Antibody mutations at a helix and loop site on Eubacteriales MIF

A tryptophan in a loop near the C-terminus is the most distinctive residue of this site on macrophage migration inhibitory factor (MIF) from Eubacteriales. The binder is an antibody Fv, with its heavy (HC) and light (LC) chains each numbered sequentially. All structures and outcomes here come from a prediction model, and real binding may differ.

Target sequence: MPYIDAKLTISLSSEQKEELKSEFGKLISCLNKTETYLMVGIDDGADLWFGGMKLEAGAYIAVSLLGNAGPDQYDRMTREICKMLQEKFGIASDGVYVTYHPVRDWGWDGHNF

Starting design: VH: EVQLQESGPSLVKPSQTLSLTCSVTGDSITNDAWSWIRKFPGNKLEYMGYILSKSRYYYHPSLKSRISITRDTSKNQYYLQLNSVTTEDTATYYCASEEEFVWGAGTTVTVSS VL: DIVLTQSPATLSVTPGDSVSLSCRASQSVSLNLHWYQQKSHESPRLLIKYAETRGSGIPSRFSGSGSGTDFTLSINSVETEDFGMYFCQQEVDNQSTFGGGTKLEIK

Folding the sequences together gives this model.
């Protein structure tokens, strides 16, 4: 049960949002999770400041998951997210933060897992 | 300890509807996504689709016009319906858990006059 | 659709040999690659999930590696109970496909 909340400075077309969602669907496997339960939120055209300077191209990616993964799995996912954002969206990795939020309790469809 | 068992007819005539039941024990069907997979003569496997909830499911595009996967949470069962069968639908049919990777024993269905 | 190509189709070995089975995807699947064993008249049994994570109760002689398009299942010192069919599965974009299988048989 994962959720990815993506905040990007650049504006995305509908086709680009579908592509970003699909890439996250592939990359959640780094945490031994399937896309079947994955929710992806995309906020494009965001204002982000880093070091007091406005990012022209940047992103904050927050990854929530039920349970936990290992530090090597998180590190691999960060590398793959940064690679994907650069190659497909032109966002350099030094403008990207990724955070991981393991949680104990996760609700869906009126009940907790 | 999740266990799955398929049941239904072993012989179906062409143009009829194939109906199978998967009985699940050891967990509630509300806690996973539940799939149907079939194995043709010659050991080729085809993923048919899954059900996650009443409104959340997936069907393989080649089957989309003829397949239905439904569930009954009170019986802890889910179902396959495949309409308008032909001899090419002759296969061993398996039900499976997506999160636990557990498969049922399989049931062989022959489509013949 | 993403095509999974398994090789070799048949692998004949003597117990005690170490072997590697290949699965190649027509496009990247990241780590969305699972390995199963199926013996005659039995259900498929998960060996490796997400390319490299051993399933519960799976002996340590089984290991998986790879990412993207090239994946390997390794069996260190094959035992007589290991003979049977091996296949890979991918799950990308809510779609799933299987490889054609590798038969591991006694020489």
């Amino acid at each position: 049960m994962p959720y990815i909340d993506a905040k990007l400075t650049i504006s995305l077309s509908s086709e680009q949002k579908e592509e970003l969602k699909s890439e996250f669907g592939k990359l959640i496997s780094c945490l031994n999770k399937t896309e079947t339960y994955l929710m992806v939120g995309i906020d494009d055209g965001a204002d982000l400041w880093f070091g007091g300077m406005k990012l022209e191209a940047g992103a904050y990616i927050a990854v929530s998951l039920l349970g936990n993964a290992g530090p090597d799995q998180y590190d691999r996912m960060t590398r793959e997210i940064c690679k994907m954002l650069q190659e497909k969206f032109g966002i350099a990795s030094d403008g990207v933060y990724v955070t991981y939020h393991p949680v104990r309790d996760w609700g869906w469809d009126g009940h907790n897992f | 300890e999740v266990q799955l068992q398929e049941s239904g007819p072993s012989l179906v005539k062409p143009s009829q509807t194939l109906s199978l039941t998967c009985s699940v024990t050891g967990d509630s069907i509300t806690n996973d996504a539940w799939s149907w997979i079939r194995k043709f003569p010659g050991n080729k496997l085809e993923y048919m689709g899954y059900i996650l909830s009443k409104s959340r499911y997936y069907y393989h595009p080649s089957l989309k016009s003829r397949i239905s996967i439904t569930r009954d949470t009170s019986k802890n069962q889910y179902y396959l319906q495949l309409n308008s069968v032909t001899t090419e639908d002759t296969a061993t049919y398996y039900c499976a858990s997506e999160e636990e990777f557990v498969w049922g024993a399989g049931t062989t269905v022959t489509v013949s006059s | 659709d993403i095509v999974l190509t398994q090789s070799p189709a048949t692998l004949s070995v003597t117990p005690g040999d170490s072997v590697s089975l290949s699965c190649r995807a027509s496009q990247s699947v990241s780590l969305n690659l699972h390995w199963y064993q199926q013996k005659s008249h039995e259900s498929p049994r998960l060996l490796i999930k997400y390319a490299e994570t051993r399933g519960s109760g799976i002996p340590s002689r089984f290991s998986g590696s790879g990412s993207g398009t090239d994946f390997t299942l390794s069996i260190n010192s094959v035992e007589t109970e290991d003979f049977g069919m091996y296949f890979c599965q991918q799950e990308v974009d809510n779609q799933s496909t299987f490889g054609g299988g590798t038969k591991l048989e006694i020489k």

Initially the HC lies against MIF T36, Y37 and W108, while the LC covers the stretch from S22 to E35 and reaches R76. Each trial mutates the best design so far, called the incumbent, and is compared with it.

Given HC E99L in CDR-H3, the model would expect improved binding. The glutamate rests against MIF Y37, and leucine keeps that contact while also reaching M1. A nonpolar side chain probably suits these greasy neighbours better than a charge does. This variant becomes the incumbent.

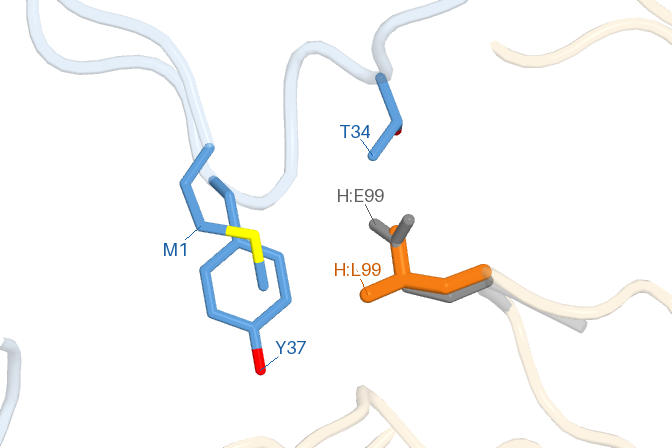
HC E99L beside MIF M1, T34 and Y37, with the old side chain gray, the new one orange and target residues blue. Here and below, any dashes link polar atoms that lie close in one sampled model; the text goes by what most predictions agree on, which may be fewer bonds.

It seems that HC D32N with LC S30R is unfavorable to predicted binding. HC position 32 keeps its backbone hydrogen bond to MIF Y37. In CDR-L1, arginine forms salt bridges with MIF E23 and E80 but gives up the serine's hydrogen bonds to S29 and the K26 backbone. Those short bonds may matter more than the added charge pairs. The incumbent stays.

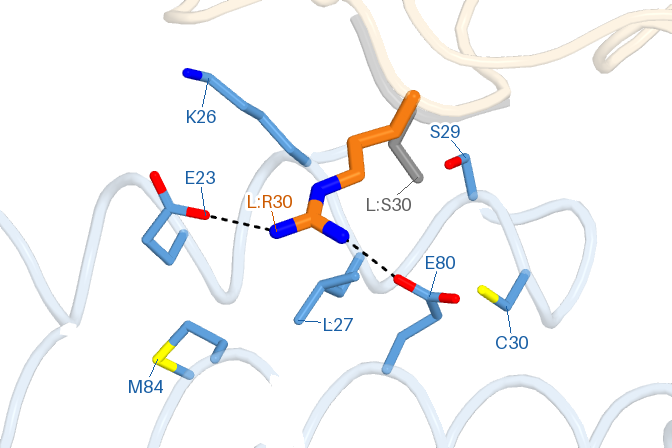
LC S30R among MIF E23, K26, L27, S29, C30 and E80.

For the HC A33G variant, predicted affinity stays about level. This CDR-H1 alanine only grazes MIF T36 and Y37, and glycine still grazes Y37, so the methyl group appears to contribute little in this design. Alanine is retained.

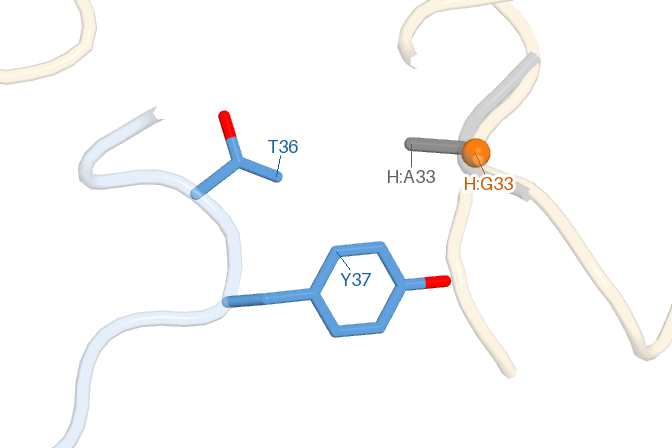
HC A33G next to MIF T36 and Y37.

Given HC Y50I and LC D93G, the model would expect stronger binding. In CDR-L3, glycine loses a hydrogen bond to MIF S22 but keeps the backbone bond to E35 and removes a negative charge beside that glutamate. In CDR-H2, isoleucine largely gives up the tyrosine's contact with MIF T36, while HC E98 gains hydrogen bonds to T34 and T36 and HC A33 settles against Y37. Either reduced repulsion or a closer HC fit could be responsible. Both mutations are carried forward.

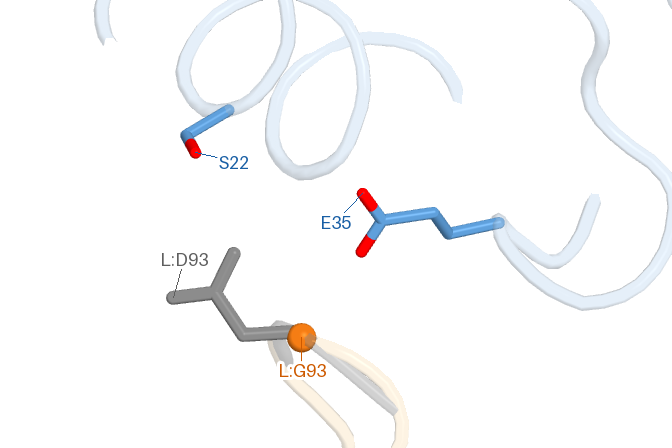
LC D93G near MIF S22 and E35.

HC L99Y with LC N94L appears highly unfavorable to predicted binding. Beforehand, HC L99 fits against MIF M1 and Y37, and LC N94 just brushes E35 and T36. The model cannot place the variant reliably, so there are no new contacts to interpret. Crowding by the tyrosine is possible, but neither mutation is isolated. Both are dropped.

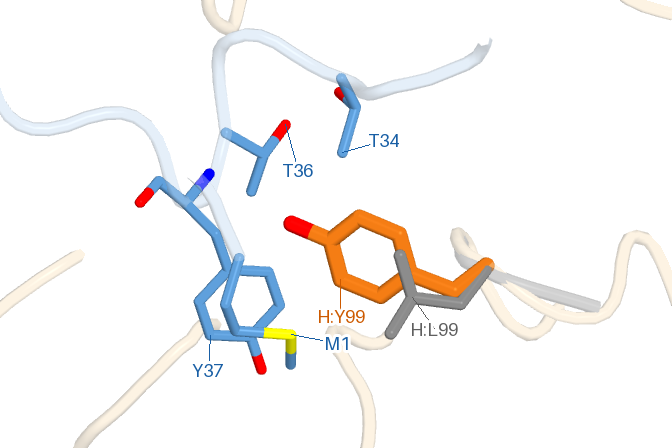
HC L99Y, laid onto the earlier design's pose, with MIF M1, T34, T36 and Y37.

For the LC N32Y variant, modelled affinity falls. This CDR-L1 asparagine hydrogen bonds to MIF S29 and the K26 backbone. Tyrosine bonds instead to the backbones of G25 and E35 and presses against G25, K26, S29 and T34. Despite the wider contact, the ring may be too bulky so close to the helix. The incumbent stands.

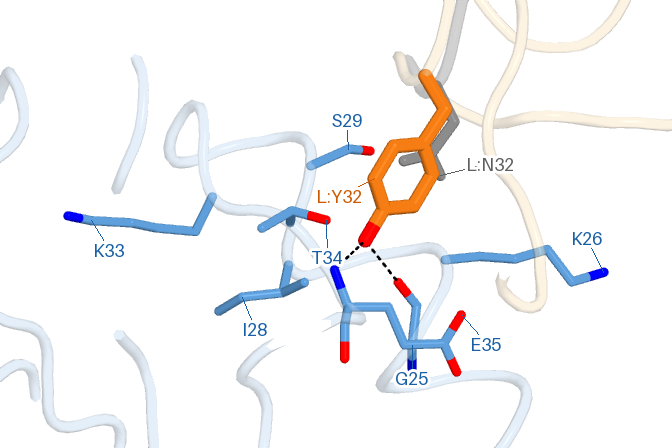
LC N32Y among MIF G25, K26, S29, T34 and E35.

Given LC N32A and LC G93H, the model would expect better binding. Alanine sheds the asparagine's hydrogen bonds, but its backbone bonds to MIF S29. Histidine keeps the backbone bond to MIF E35, adds another hydrogen bond to it and leans on S22. A donor plausibly suits that acidic neighbour, and a small residue may let CDR-L1 sit close, though their shares cannot be separated. The pair joins the incumbent.

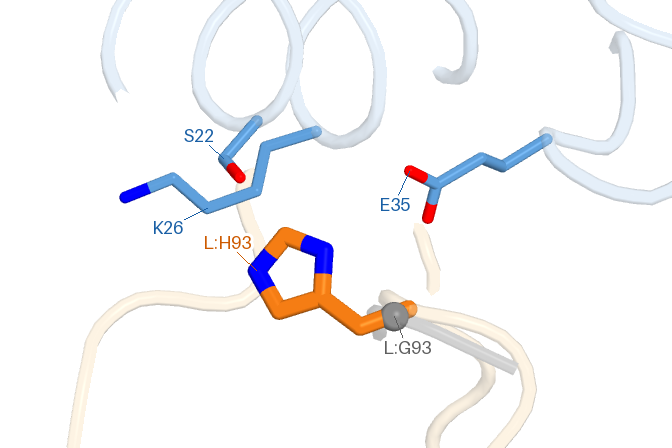
LC G93H beside MIF S22, K26 and E35.

It seems that HC A33H with HC L52I is strongly unfavorable to predicted binding. Histidine keeps the alanine's contacts with MIF Y37 and adds T36. In CDR-H2, isoleucine still meets T36 and W108 but loses the leucine's contact with Y37. The hydrogen bonds from HC D32 to Y37 and HC E98 to T36 also vanish, suggesting that added bulk or altered branching disturbs a tight fit. Neither is kept.

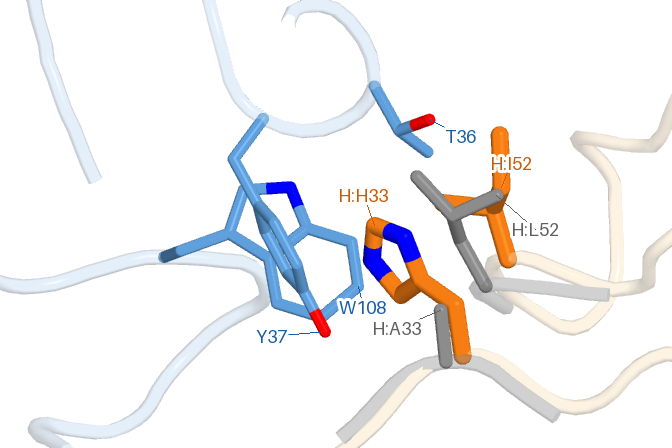
HC A33H and HC L52I around MIF T36, Y37 and W108.

For the LC Y50L variant, predicted affinity drops. This CDR-L2 tyrosine lies across MIF S29, N32 and K33 and hydrogen bonds to the T34 backbone. Leucine touches T34 but loses that bond and the K33 contact, and the bonds from LC A32 to MIF S29 and LC T53 to MIF N32 go too. The tyrosine's reach and hydroxyl probably help seat the LC, and it stays.

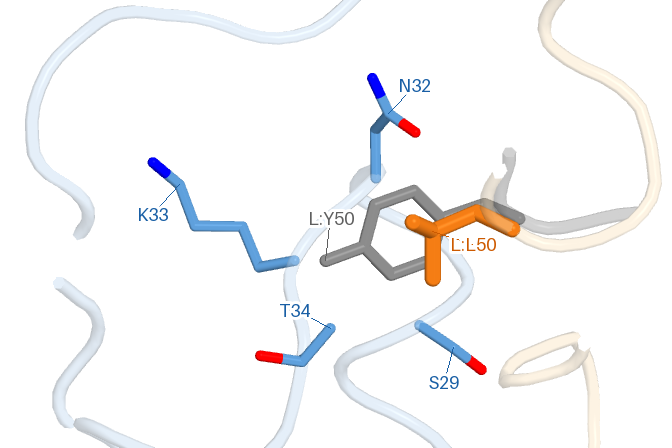
LC Y50L against MIF S29, N32, K33 and T34.

Given HC S53T in CDR-H2, the model would expect essentially unaltered binding. Both small hydroxyl residues rest on MIF W108, and the extra methyl finds no new partner. Serine remains.

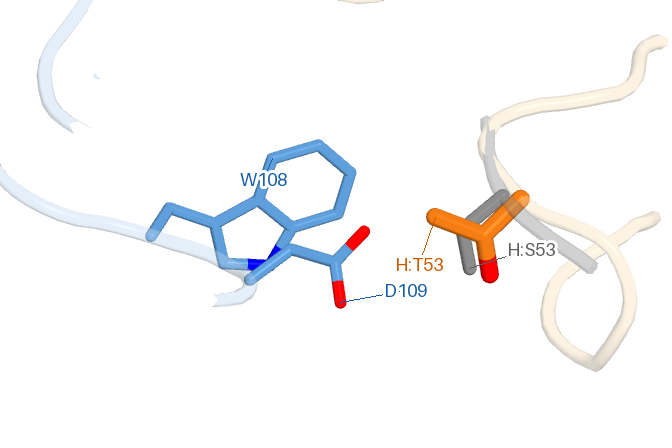
HC S53T next to MIF W108 and D109.

LC Y50F with LC V92F appears unfavorable to predicted binding. F50 preserves the ring's contacts but has no hydroxyl to bond with the MIF T34 backbone. In CDR-L3, F92 extends the valine's contact with MIF K26 to S22. The lost bond echoes the leucine result, although bulk at 92 could also be costly. The incumbent is unchanged.

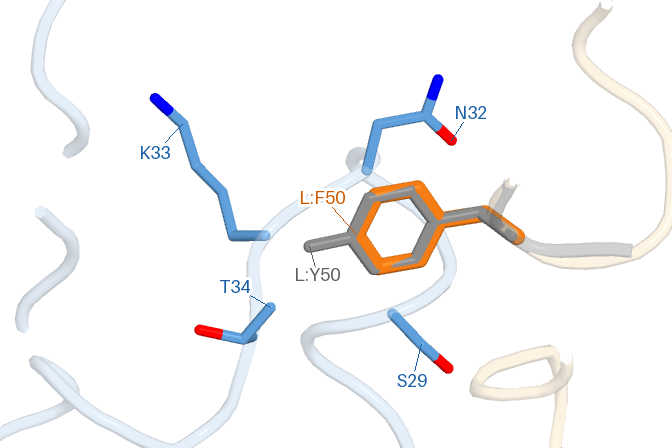
LC Y50F against MIF S29, N32, K33 and T34.

For the LC S30D and LC L31V variant, computed affinity declines. Aspartate trades the serine's hydrogen bonds for a salt bridge with MIF R76 and sits near the like-charged E80, while LC E52 loses its own bridge to R76. Valine still holds MIF S29 but falls short of C30 and R76, which leucine reaches. Either change could explain the decline, and both are discarded.

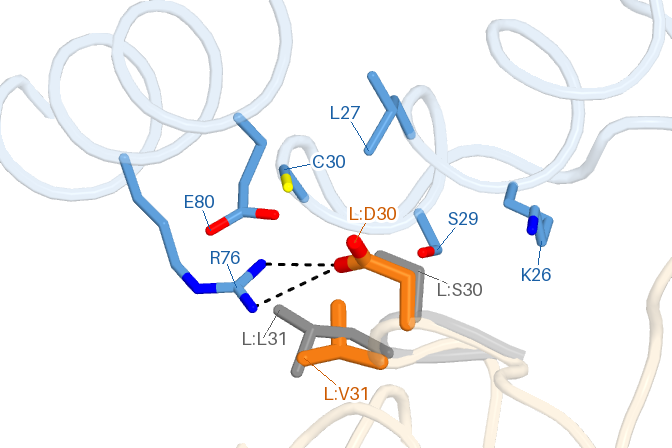
LC S30D and LC L31V near MIF K26, S29, C30, R76 and E80.

Given LC L31Y and LC Y50I, the model would expect diminished binding. Y31 touches the same MIF residues as leucine: S29, C30 and R76. I50 keeps contact with MIF S29, N32 and K33 but lacks the T34 backbone bond, like the other replacements there. That loss is the likelier cause, though it is not isolated. The incumbent holds.

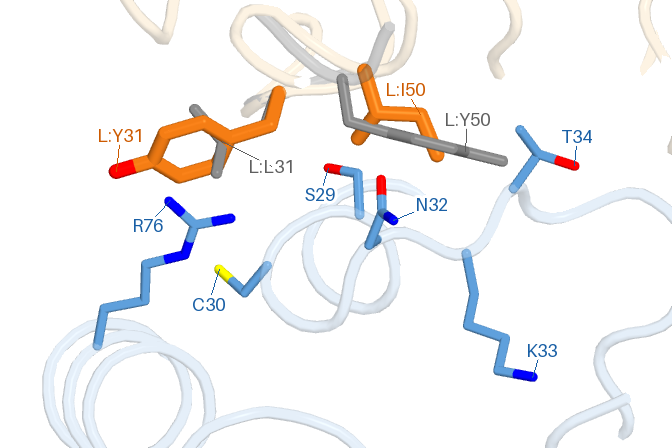
LC Y50I and LC L31Y with MIF S29, C30, N32, K33, T34 and R76.

It seems that HC T30V with HC D32E is inconsequential for predicted binding. These CDR-H1 positions bond through their backbones to MIF H111 and Y37 respectively, which may explain their tolerance. Valine adds contact with H111 to no evident benefit. Neither is adopted.

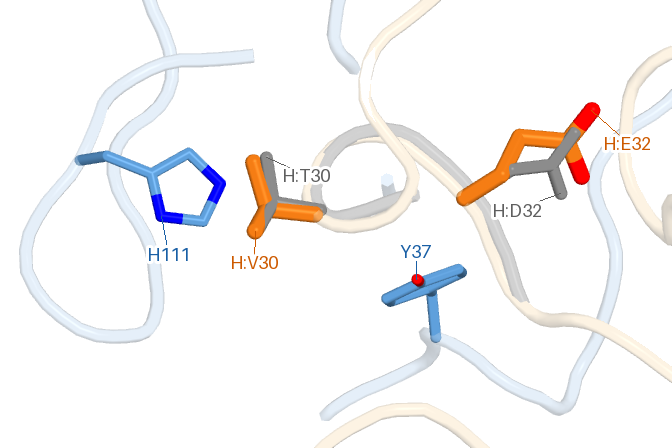
HC T30V and HC D32E near MIF Y37 and H111.

For HC D32N alone, predicted affinity stays about level, and the backbone bond to MIF Y37 persists. This points to LC S30R as the likely liability in the earlier pairing, although the incumbent has changed since. Aspartate stays.

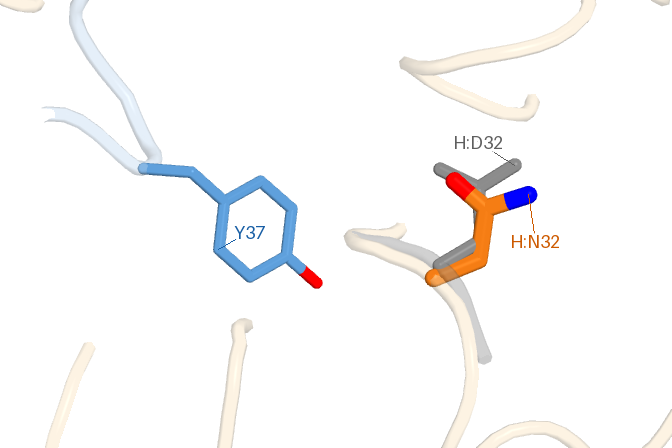
HC D32N beside MIF Y37.

The best design overall carries HC Y50I, HC E99L, LC N32A and LC D93H. It is predicted to bind far better than the start, with a confidently modelled interface.

Final design: VH: EVQLQESGPSLVKPSQTLSLTCSVTGDSITNDAWSWIRKFPGNKLEYMGIILSKSRYYYHPSLKSRISITRDTSKNQYYLQLNSVTTEDTATYYCASELEFVWGAGTTVTVSS VL: DIVLTQSPATLSVTPGDSVSLSCRASQSVSLALHWYQQKSHESPRLLIKYAETRGSGIPSRFSGSGSGTDFTLSINSVETEDFGMYFCQQEVHNQSTFGGGTKLEIK

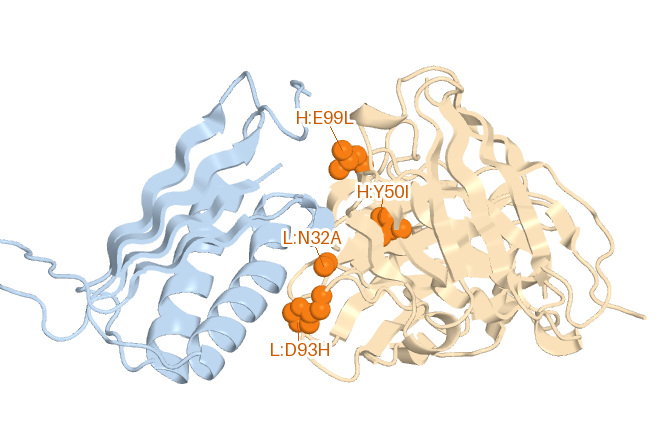
The whole final complex, with MIF pale blue, the binder pale orange and side chains that differ from the start as orange spheres.

On the HC side, the predictions favor a close nonpolar fit around MIF Y37: leucine at 99 reaching M1, leucine at 52 reaching W108, and a small residue at 33. HC E98 bonds to MIF T34 and T36, with isoleucine at HC 50. HC 30, 32 and 53 tolerate the modest substitutions tried.

On the LC side, they favor tyrosine at 50 for its bond to the MIF T34 backbone, and serine, leucine and alanine at 30 to 32 along the helix around MIF S29. LC E52 pairs with MIF R76, and LC 93 does better with histidine than with an acid beside E35. They argue against a charge at LC 30, a large ring at LC 32 and losing the LC Y50 hydroxyl. Rings at HC 33 and 99 also warrant caution, though each is tried only alongside another mutation.